The site on this TetR family transcriptional regulator from Nonomuraea posed a problem of mixed chemistry. Its largely helical surface placed acidic and basic side chains right beside nonpolar patches, so a binder had to cover the hydrocarbon without leaving charges buried and unpaired. Variants of a 73-residue helical minibinder were compared one substitution at a time with the baseline, the best design up to that point. All complexes were computer models, and every binding outcome was predicted from them rather than measured.

Target sequence: MTGLRELQRRRVREAISTAAITLFLERGFDEVSVAEIAAAAGVSKPTLFKYFATKEDLVLHRITDHLGEPARVVRARAEGERPVAALRRHFLDGLARHDPVTGLNDDPEVVAYHRLVFFGAPSLLGRLHQFMAEDEEALAEALAETTDELTARLLAGQAVATQRVLARRNWQLLADGRPMAEVEAEAVRAAEQGFGMLPG

Starting binder sequence: PPLTPEDEVQLEKFKKLAKFIRLYNGEGSGDSDDSRRRNRERDERRARRFLLTNRALAAGDEDEDERLARLPD

Structure prediction before any mutation:
């Protein structure tokens, strides 16, 4: 383990990401080239591609840091806690903390970042859906530890879709200018409804 | 090294991004006046580190890059 080499790698990744998100939020996804991002970060374009395989990944890595989270929640749940209850608790806890991944965060940069992800380019939204499919697969594997495979896959699809619909709704209400206190109350009720529709 | 007017403009952009990163990572939650102050101080430290890291990378300054890599968050 070389702590220095890993720390340096992390800092370069952050420098590139910082430059990319700043420019995309200022000018739009299609209006900023990878070469401009590399220049702003102080790296060559080939070096940038060592850290981020695609232009879309420059935006979406913030979301991919949460990849696999539903599966981890299910696997780490308390003895006797049912999987859907664990997922519901996790989402409600996220709402209480105003975790950006729940969509319930009104910081202007968070709202703008999600706008970039949803509407900045069709390829960004497409890439997001690819990551959600990975979440679904991981969750199905975790659920299959305690139920049959078909039930696990159906529940995983339902849970990931529920979280997606709820997060997008919360973001949209805030983006439309609704007050945070009002949106938060509605977000809690919608989560109760959505998770209540799931079997288990 | 002293901050130029250009550095000050870039630092303000990095403060906003540092806050964004903090929020996405779930760091420093809480709404008290003390929590808000601590969070602003953390955001400023992170932003300064972004600035200094970019300068070290652009200059190819391996000694400064190594120093920055060892600093706590």
């Amino acid at each position: 383990m070389t702590g220095l080499r890993e720390l340096q790698r992390r800092r370069v990744r952050e420098a590139i990401s910082t430059a990319a998100i700043t420019l995309f939020l200022e000018r739009g996804f299609d209006e900023v080239s990878v070469a401009e991002i590399a220049a702003a970060a102080g790296v060559s374009k080939p070096t940038l591609f060592k850290y981020f395989a695609t232009k879309e990944d420059l935006v979406l890595h913030r979301i991919t840091d949460h990849l696999g989270e539903p599966a981890r929640v299910v696997r780490a749940r308390a003895e006797g806690e049912r999987p859907v209850a664990a997922l519901r608790r996790h989402f409600l806890d996220g709402l209480a903390r105003h975790d950006p991944v729940t969509g319930l965060n009104d910081d202007p940069e968070v709202v703008a970042y999600h706008r970039l992800v949803f509407f900045g380019a069709p390829s960004l939204l497409g890439r997001l859906h690819q990551f959600m499919a990975e979440d679904e697969e991981a969750l199905a594997e975790a659920l299959a530890e305690t139920t049959d495979e078909l039930t696990a896959r159906l529940l995983a699809g339902q849970a990931v879709a529920t979280q997606r619909v709820l997060a997008r709704r919360n973001w949209q209400l805030l983006a439309d200018g609704r007050p945070m206190a009002e949106v938060e109350a509605e977000a809690v009720r919608a989560a109760e409804q959505g998770f209540g529709m799931l079997p288990g | 090294p002293p901050l130029t007017p250009e550095d000050e403009v870039q630092l303000e952009k990095f403060k906003k991004l540092a806050k964004f990163i903090r929020l996405y990572n779930g760091e420093g939650s809480g709404d008290s006046d003390d929590s808000r102050r601590r969070n602003r101080e953390r955001d400023e430290r992170r932003a300064r580190r972004f600035l200094l890291t970019n300068r070290a990378l652009a200059a190819g300054d391996e000694d400064e890059d190594e120093r920055l890599a060892r600093l706590p968050d």

## Round 1: position 57

The p.Leu57Tyr substitution in binder helix 2 underperformed in silico. The leucine had rested against target Val12, a match of two aliphatic side chains. The variant could not be placed reliably on the target, so a poor fit for the larger, more polar ring was only an inference.

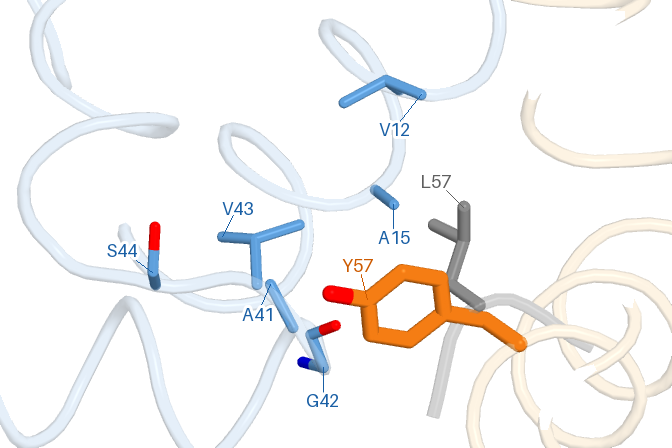
The p.Leu57Tyr variant laid onto the baseline pose near target Val12, Ala15 and Ala41 to Ser44, with the old side chain gray, the new one orange and target residues blue. Dashes in these pictures mark polar contacts in a single prediction; the text counts only contacts that most of the models share.

## Round 2: position 68

Predicted binding was weaker with p.Leu68Arg in binder helix 3. The leucine had made a backbone hydrogen bond to target Arg11, whereas the variant's binding geometry was uncertain. An added positive charge near that arginine may have been unfavorable.

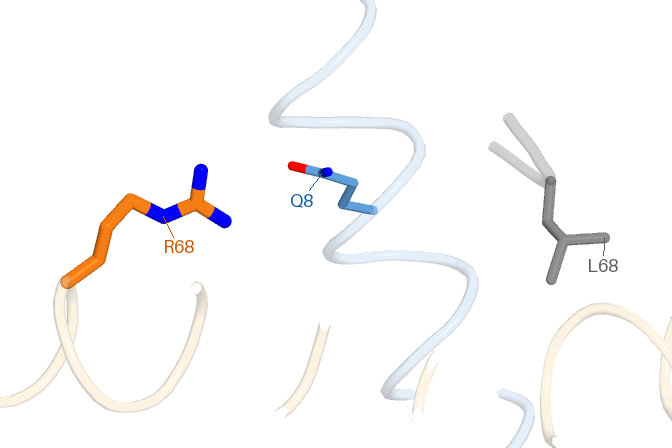
The p.Leu68Arg variant superimposed on the baseline pose, with target Gln8.

## Round 3: position 20

In binder helix 1, p.Phe20Tyr came out far behind in the prediction. The phenylalanine had sat among target Arg62, Glu109, Val110 and Tyr113. No dependable arrangement emerged for the variant, but since tyrosine adds only a hydroxyl, the loss suggested that this spot tolerated extra polarity or length poorly.

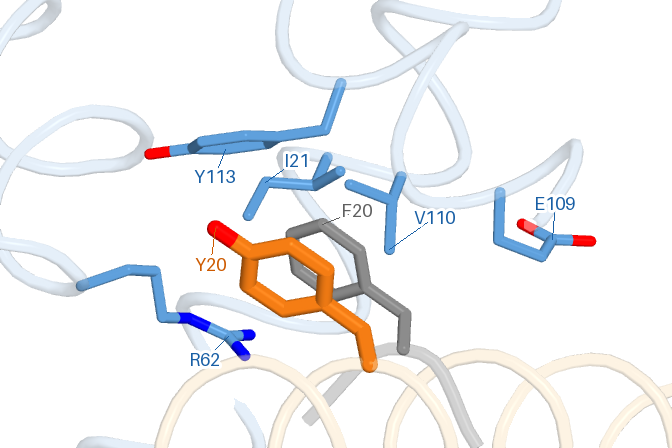
The p.Phe20Tyr substitution among target Ile21, Arg62, Glu109, Val110 and Tyr113.

## Round 4: position 19

With p.Lys19Arg in binder helix 1, predicted binding was essentially unchanged. Arginine lay against target Asp107 and formed a salt bridge with it, just as lysine had. Either cation appeared to satisfy this loop carboxylate, and the baseline kept lysine.

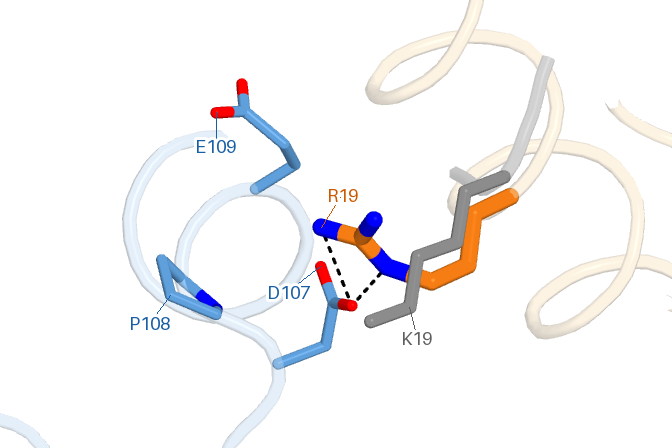
The p.Lys19Arg substitution beside target Asp107, Pro108 and Glu109.

## Round 5: position 13

The calculation disfavored p.Lys13Asn in binder helix 1. The lysine had contacted target Thr22 and formed a salt bridge with target Glu26. Short, neutral asparagine cannot supply that charge pairing, a plausible cause of the loss, although the variant's own contacts could not be assigned with confidence.

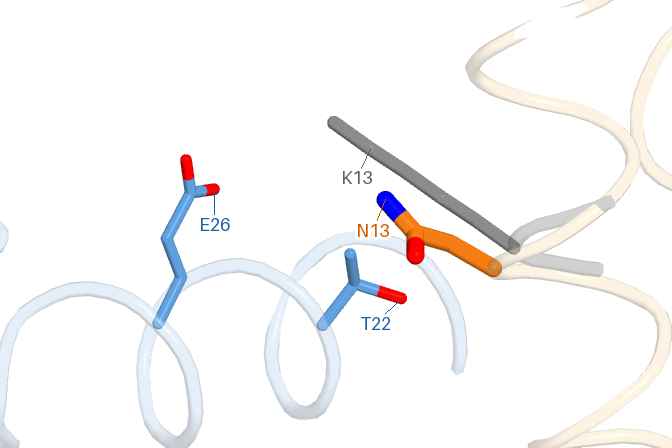
The p.Lys13Asn substitution with target Thr22 and Glu26.

## Round 6: position 19

Predicted binding was much weaker with p.Lys19Asp. The substitution put a negative charge where the binder's lysine had paired with target Asp107, and the model settled on no clear complex. Together with the tolerance for arginine, this pointed to a preference for positive charge, with two facing carboxylates probably repelling each other.

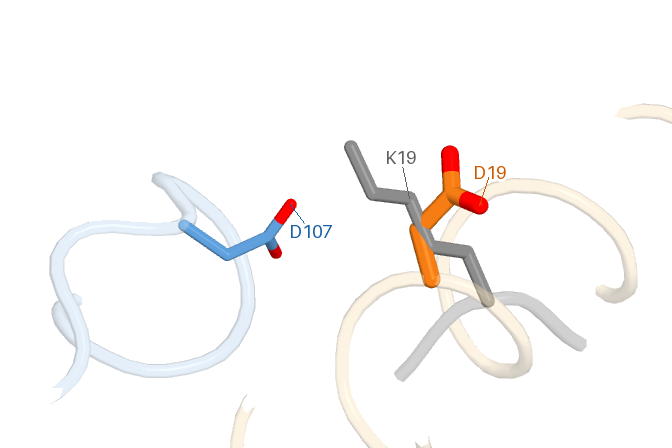
The p.Lys19Asp variant overlaid on the baseline pose, next to target Asp107.

## Round 7: position 17

The p.Leu17Val substitution in binder helix 1 outperformed the baseline in silico by a wide margin and was carried forward. Valine kept the leucine's contacts with target Thr18 and Ile21 and added target Thr22. Binder Phe14 also reached target Ala19 and Thr22, and binder Phe50 reached target Glu14, while binder Ala69 lost target Leu7. The shorter side chain may have let its neighbors settle closer to the target helix.

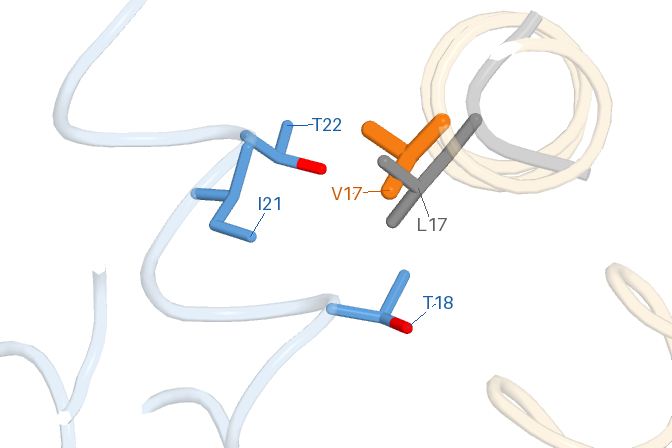
The p.Leu17Val substitution against target Thr18, Ile21 and Thr22.

## Round 8: position 14

A turn away on binder helix 1, p.Phe14Ile came out behind in the prediction. The ring had covered target Thr18, Ala19 and Thr22, but isoleucine only grazed Thr18. Other contacts shifted both ways: binder Phe20 gained target Ile21, for example, while binder Lys13 lost target Thr22. Isoleucine seemed to lack the reach to span these small residues.

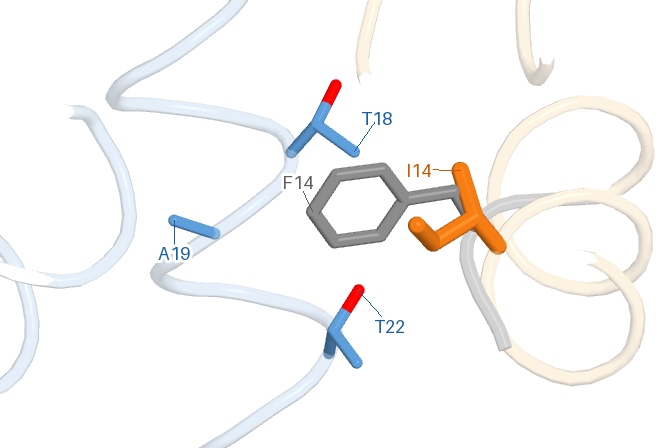
The p.Phe14Ile substitution over target Thr18, Ala19 and Thr22.

## Round 9: position 69

In binder helix 3, p.Ala69Val was disfavored by the calculation. Alanine had fitted against target Gln8, which valine scarcely met. Binder Leu71 picked up that glutamine, but binder Phe14 lost target Ala19 and Thr22, and binder Thr53 lost target Val12. The branched side chain, less suited to a helix than alanine, may have shifted how the binder sat.

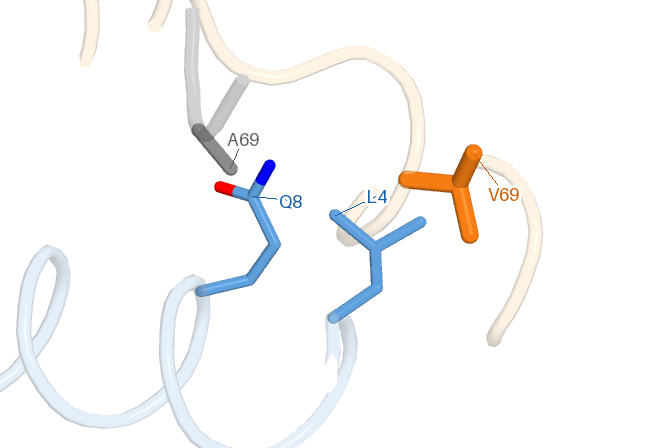
The p.Ala69Val substitution near target Leu4 and Gln8, with the old binder laid onto the new pose.

## Round 10: position 49

The p.Arg49Gln variant, altered in binder helix 2, underperformed markedly in silico. Glutamine kept the arginine's contact with target Arg11 and removed a close approach of like charges, so local contacts did not explain the result. Losses appeared elsewhere, as binder Val17, Ala69 and Arg70 parted from target Ile21, Gln8 and Leu4, respectively.

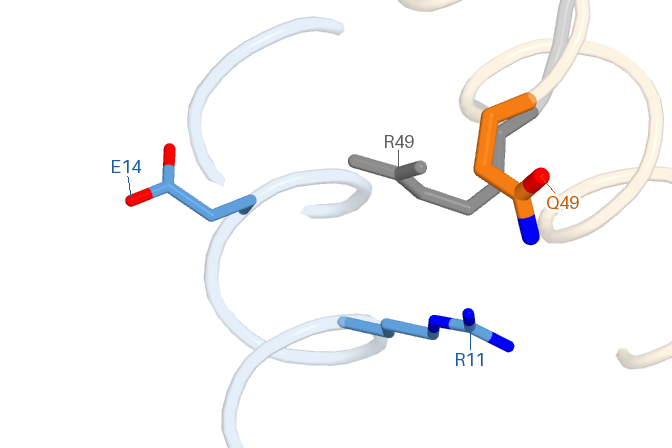
The p.Arg49Gln substitution beside target Arg11 and Glu14.

## Round 11: position 20

Predicted binding was stronger with p.Phe20Ile, which joined p.Leu17Val in the baseline. Isoleucine retained target Glu109 and Tyr113 but gave up the ring's contacts with target Arg62 and Val110. Binder Lys19 gained target Glu109, and binder Tyr24 stopped packing against target His66. Given the tyrosine result, a compact nonpolar side chain appeared to matter more here than breadth of contact.

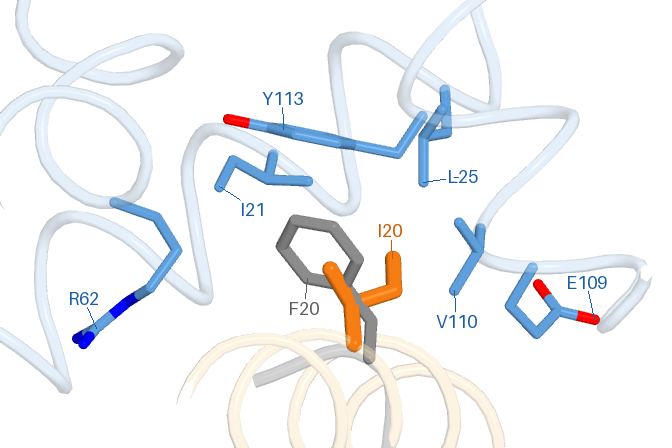
The p.Phe20Ile substitution amid target Ile21, Leu25, Arg62, Glu109, Val110 and Tyr113.

## Round 12: position 50

In binder helix 2, p.Phe50Asp came out about level in the prediction and was not kept. Phenylalanine had lain across target Glu14, Ala15 and Thr18. Aspartate still met the latter two and hydrogen-bonded to Thr18, but brought its charge near Glu14. Binder Leu23 gained target Pro100, while binder helix 3 lost packing with target Leu4 and Gln8. These gains and costs may have cancelled.

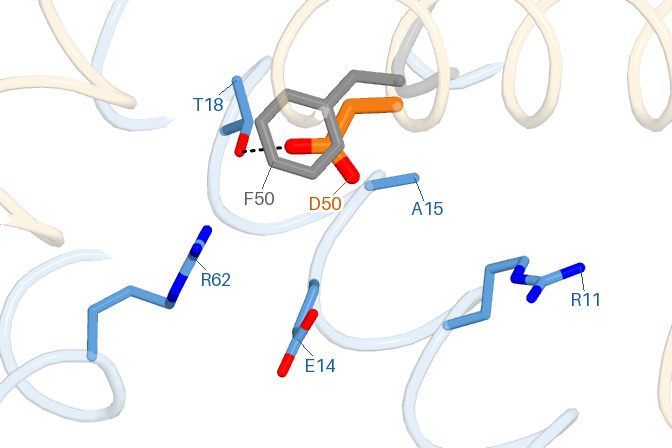
The p.Phe50Asp substitution with target Arg11, Glu14, Ala15, Thr18 and Arg62.

## Round 13: position 70

The calculation showed no clear preference for p.Arg70Lys in binder helix 3, so arginine stayed. Both side chains leaned on target Leu4. That contact probably relied on the hydrocarbon stem they share rather than on either charged tip.

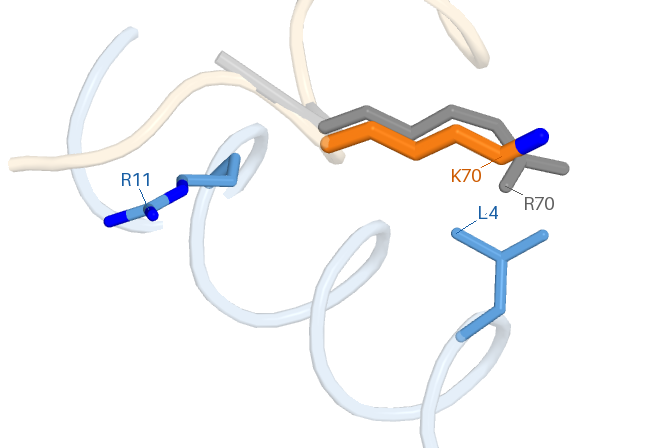
The p.Arg70Lys substitution near target Leu4 and Arg11.

## Round 14: position 71

The p.Leu71Tyr substitution in the binder's terminal loop roughly matched the baseline in silico and was set aside. A backbone hydrogen bond to target Arg11 gave way to one with target Arg5, and tyrosine spread over target Leu4, Arg5 and Gln8. Binder Glu64 gained target Thr47 and Tyr51, but binder Glu66 and Arg70 left target Leu4, and binder Ala69 left target Gln8. One set of contacts had apparently been traded for another of similar worth.

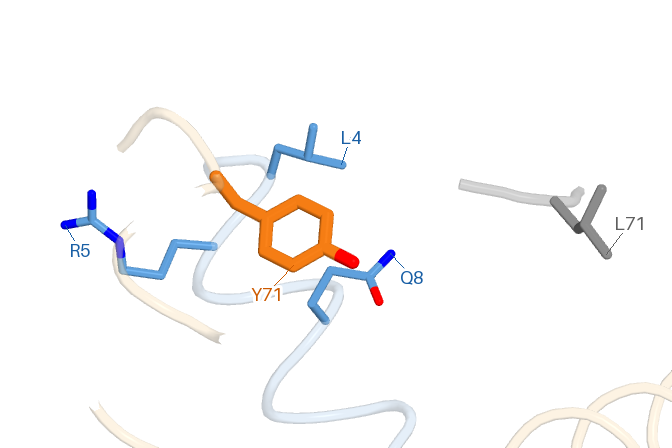
The p.Leu71Tyr substitution by target Leu4, Arg5 and Gln8, with the old binder superimposed on the new pose.

## Round 15: position 65

The calculation favored p.Asp65Leu in binder helix 3, and it entered the baseline. Aspartate had hydrogen-bonded to target Gln8, whereas leucine only brushed target Gln8 and Val12. Such light contact did not account for the gain by itself. Removing a carboxylate from beside a nonpolar patch, or leucine's greater tendency to form helix, may have contributed.

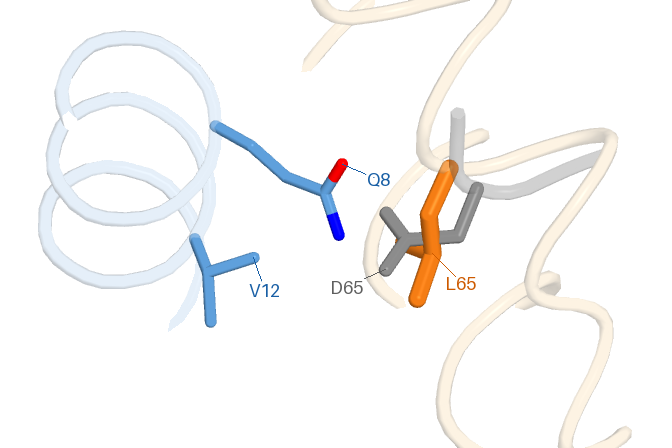
The p.Asp65Leu substitution facing target Gln8 and Val12.

## Round 16: position 20

With p.Ile20Lys, predicted binding was far weaker. Isoleucine had contacted target Glu109 and Tyr113; lysine kept Glu109, without forming a salt bridge, and exchanged Tyr113 for target Leu25. New hydrogen bonds from binder Asn54 to the backbone of target Ala15 and Ala41 did not compensate. As with tyrosine, a polar tip seemed ill suited to this spot, despite the acid nearby.

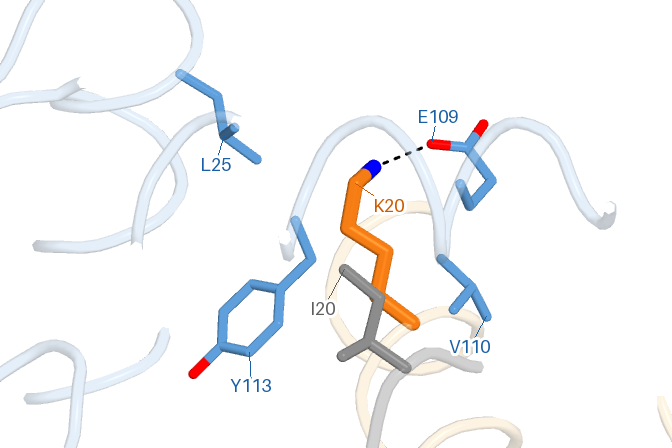
The p.Ile20Lys substitution among target Leu25, Glu109, Val110 and Tyr113.

## Round 17: position 65

The p.Leu65Val variant ran about even with the baseline in the prediction, and leucine was retained. Valine sat against target Gln8, replacing leucine's glancing contacts with target Gln8 and Val12, while binder Ala69 gained packing and a backbone hydrogen bond with target Arg11. Since valine is a poorer helix former, the tie suggested that nonpolar character mattered more here than helix propensity or exact shape.

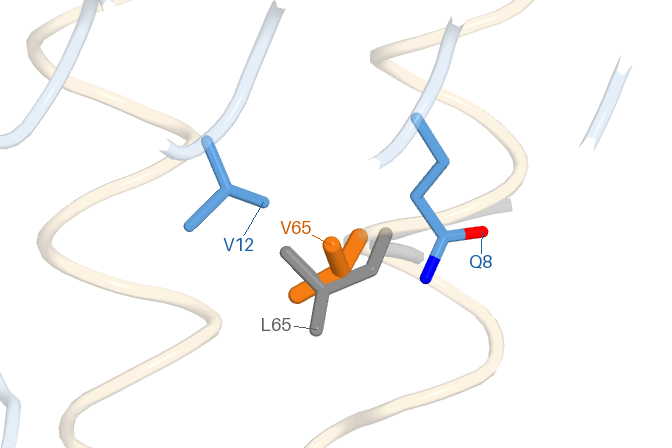
The p.Leu65Val substitution alongside target Gln8 and Val12.

## What the predictions favored

The best design combined p.Leu17Val, p.Phe20Ile and p.Asp65Leu. It came out far ahead of the start in the prediction, and its interface was modeled with confidence.

Final binder sequence: PPLTPEDEVQLEKFKKVAKIIRLYNGEGSGDSDDSRRRNRERDERRARRFLLTNRALAAGDEDELERLARLPD

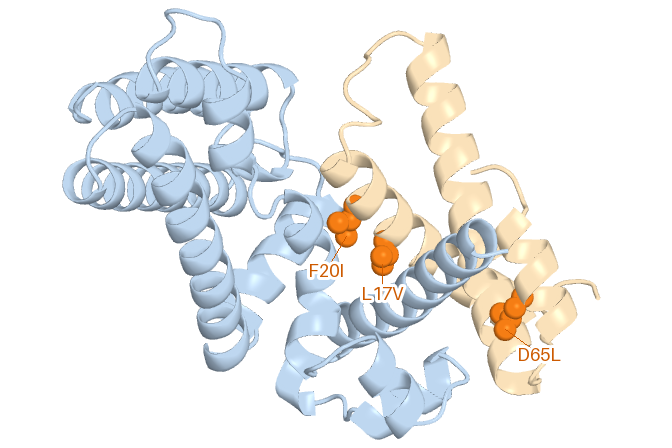
The whole final complex, with the target pale blue, the binder pale orange and the side chains that differ from the start as orange spheres.

Binder helix 1 carried much of the modeled interface. The predictions favored a broad ring at binder position 14 and a small aliphatic residue at 17, both against the target helix around Thr18, and a compact nonpolar residue at 20 against target Glu109 and Tyr113. They also favored cations at binder positions 13 and 19, paired with target Glu26 and Asp107. Binder Tyr24, never varied, nestled among target Ile63, Pro100, Val101 and Tyr113 and hydrogen-bonded to target His114.

On binder helices 2 and 3, the preferred residues were arginine at 49 beside target Arg11, leucine at 57 against target Val12, Gly42 and Val43, and, near target Gln8, leucine or valine at 65 and alanine at 69. Binder positions 50, 70 and 71 each tolerated the one alternative tried.

The calculation disfavored polar or charged tips at binder position 20, an acid at 19, neutral amides at 13 and 49, isoleucine at 14, and the bulkier residues tried at 17, 57 and 69, as well as arginine at 68. Overall, it favored a binder with closely sized nonpolar side chains along the target's helices, flanked by positive charges that reached target Glu26 and Asp107.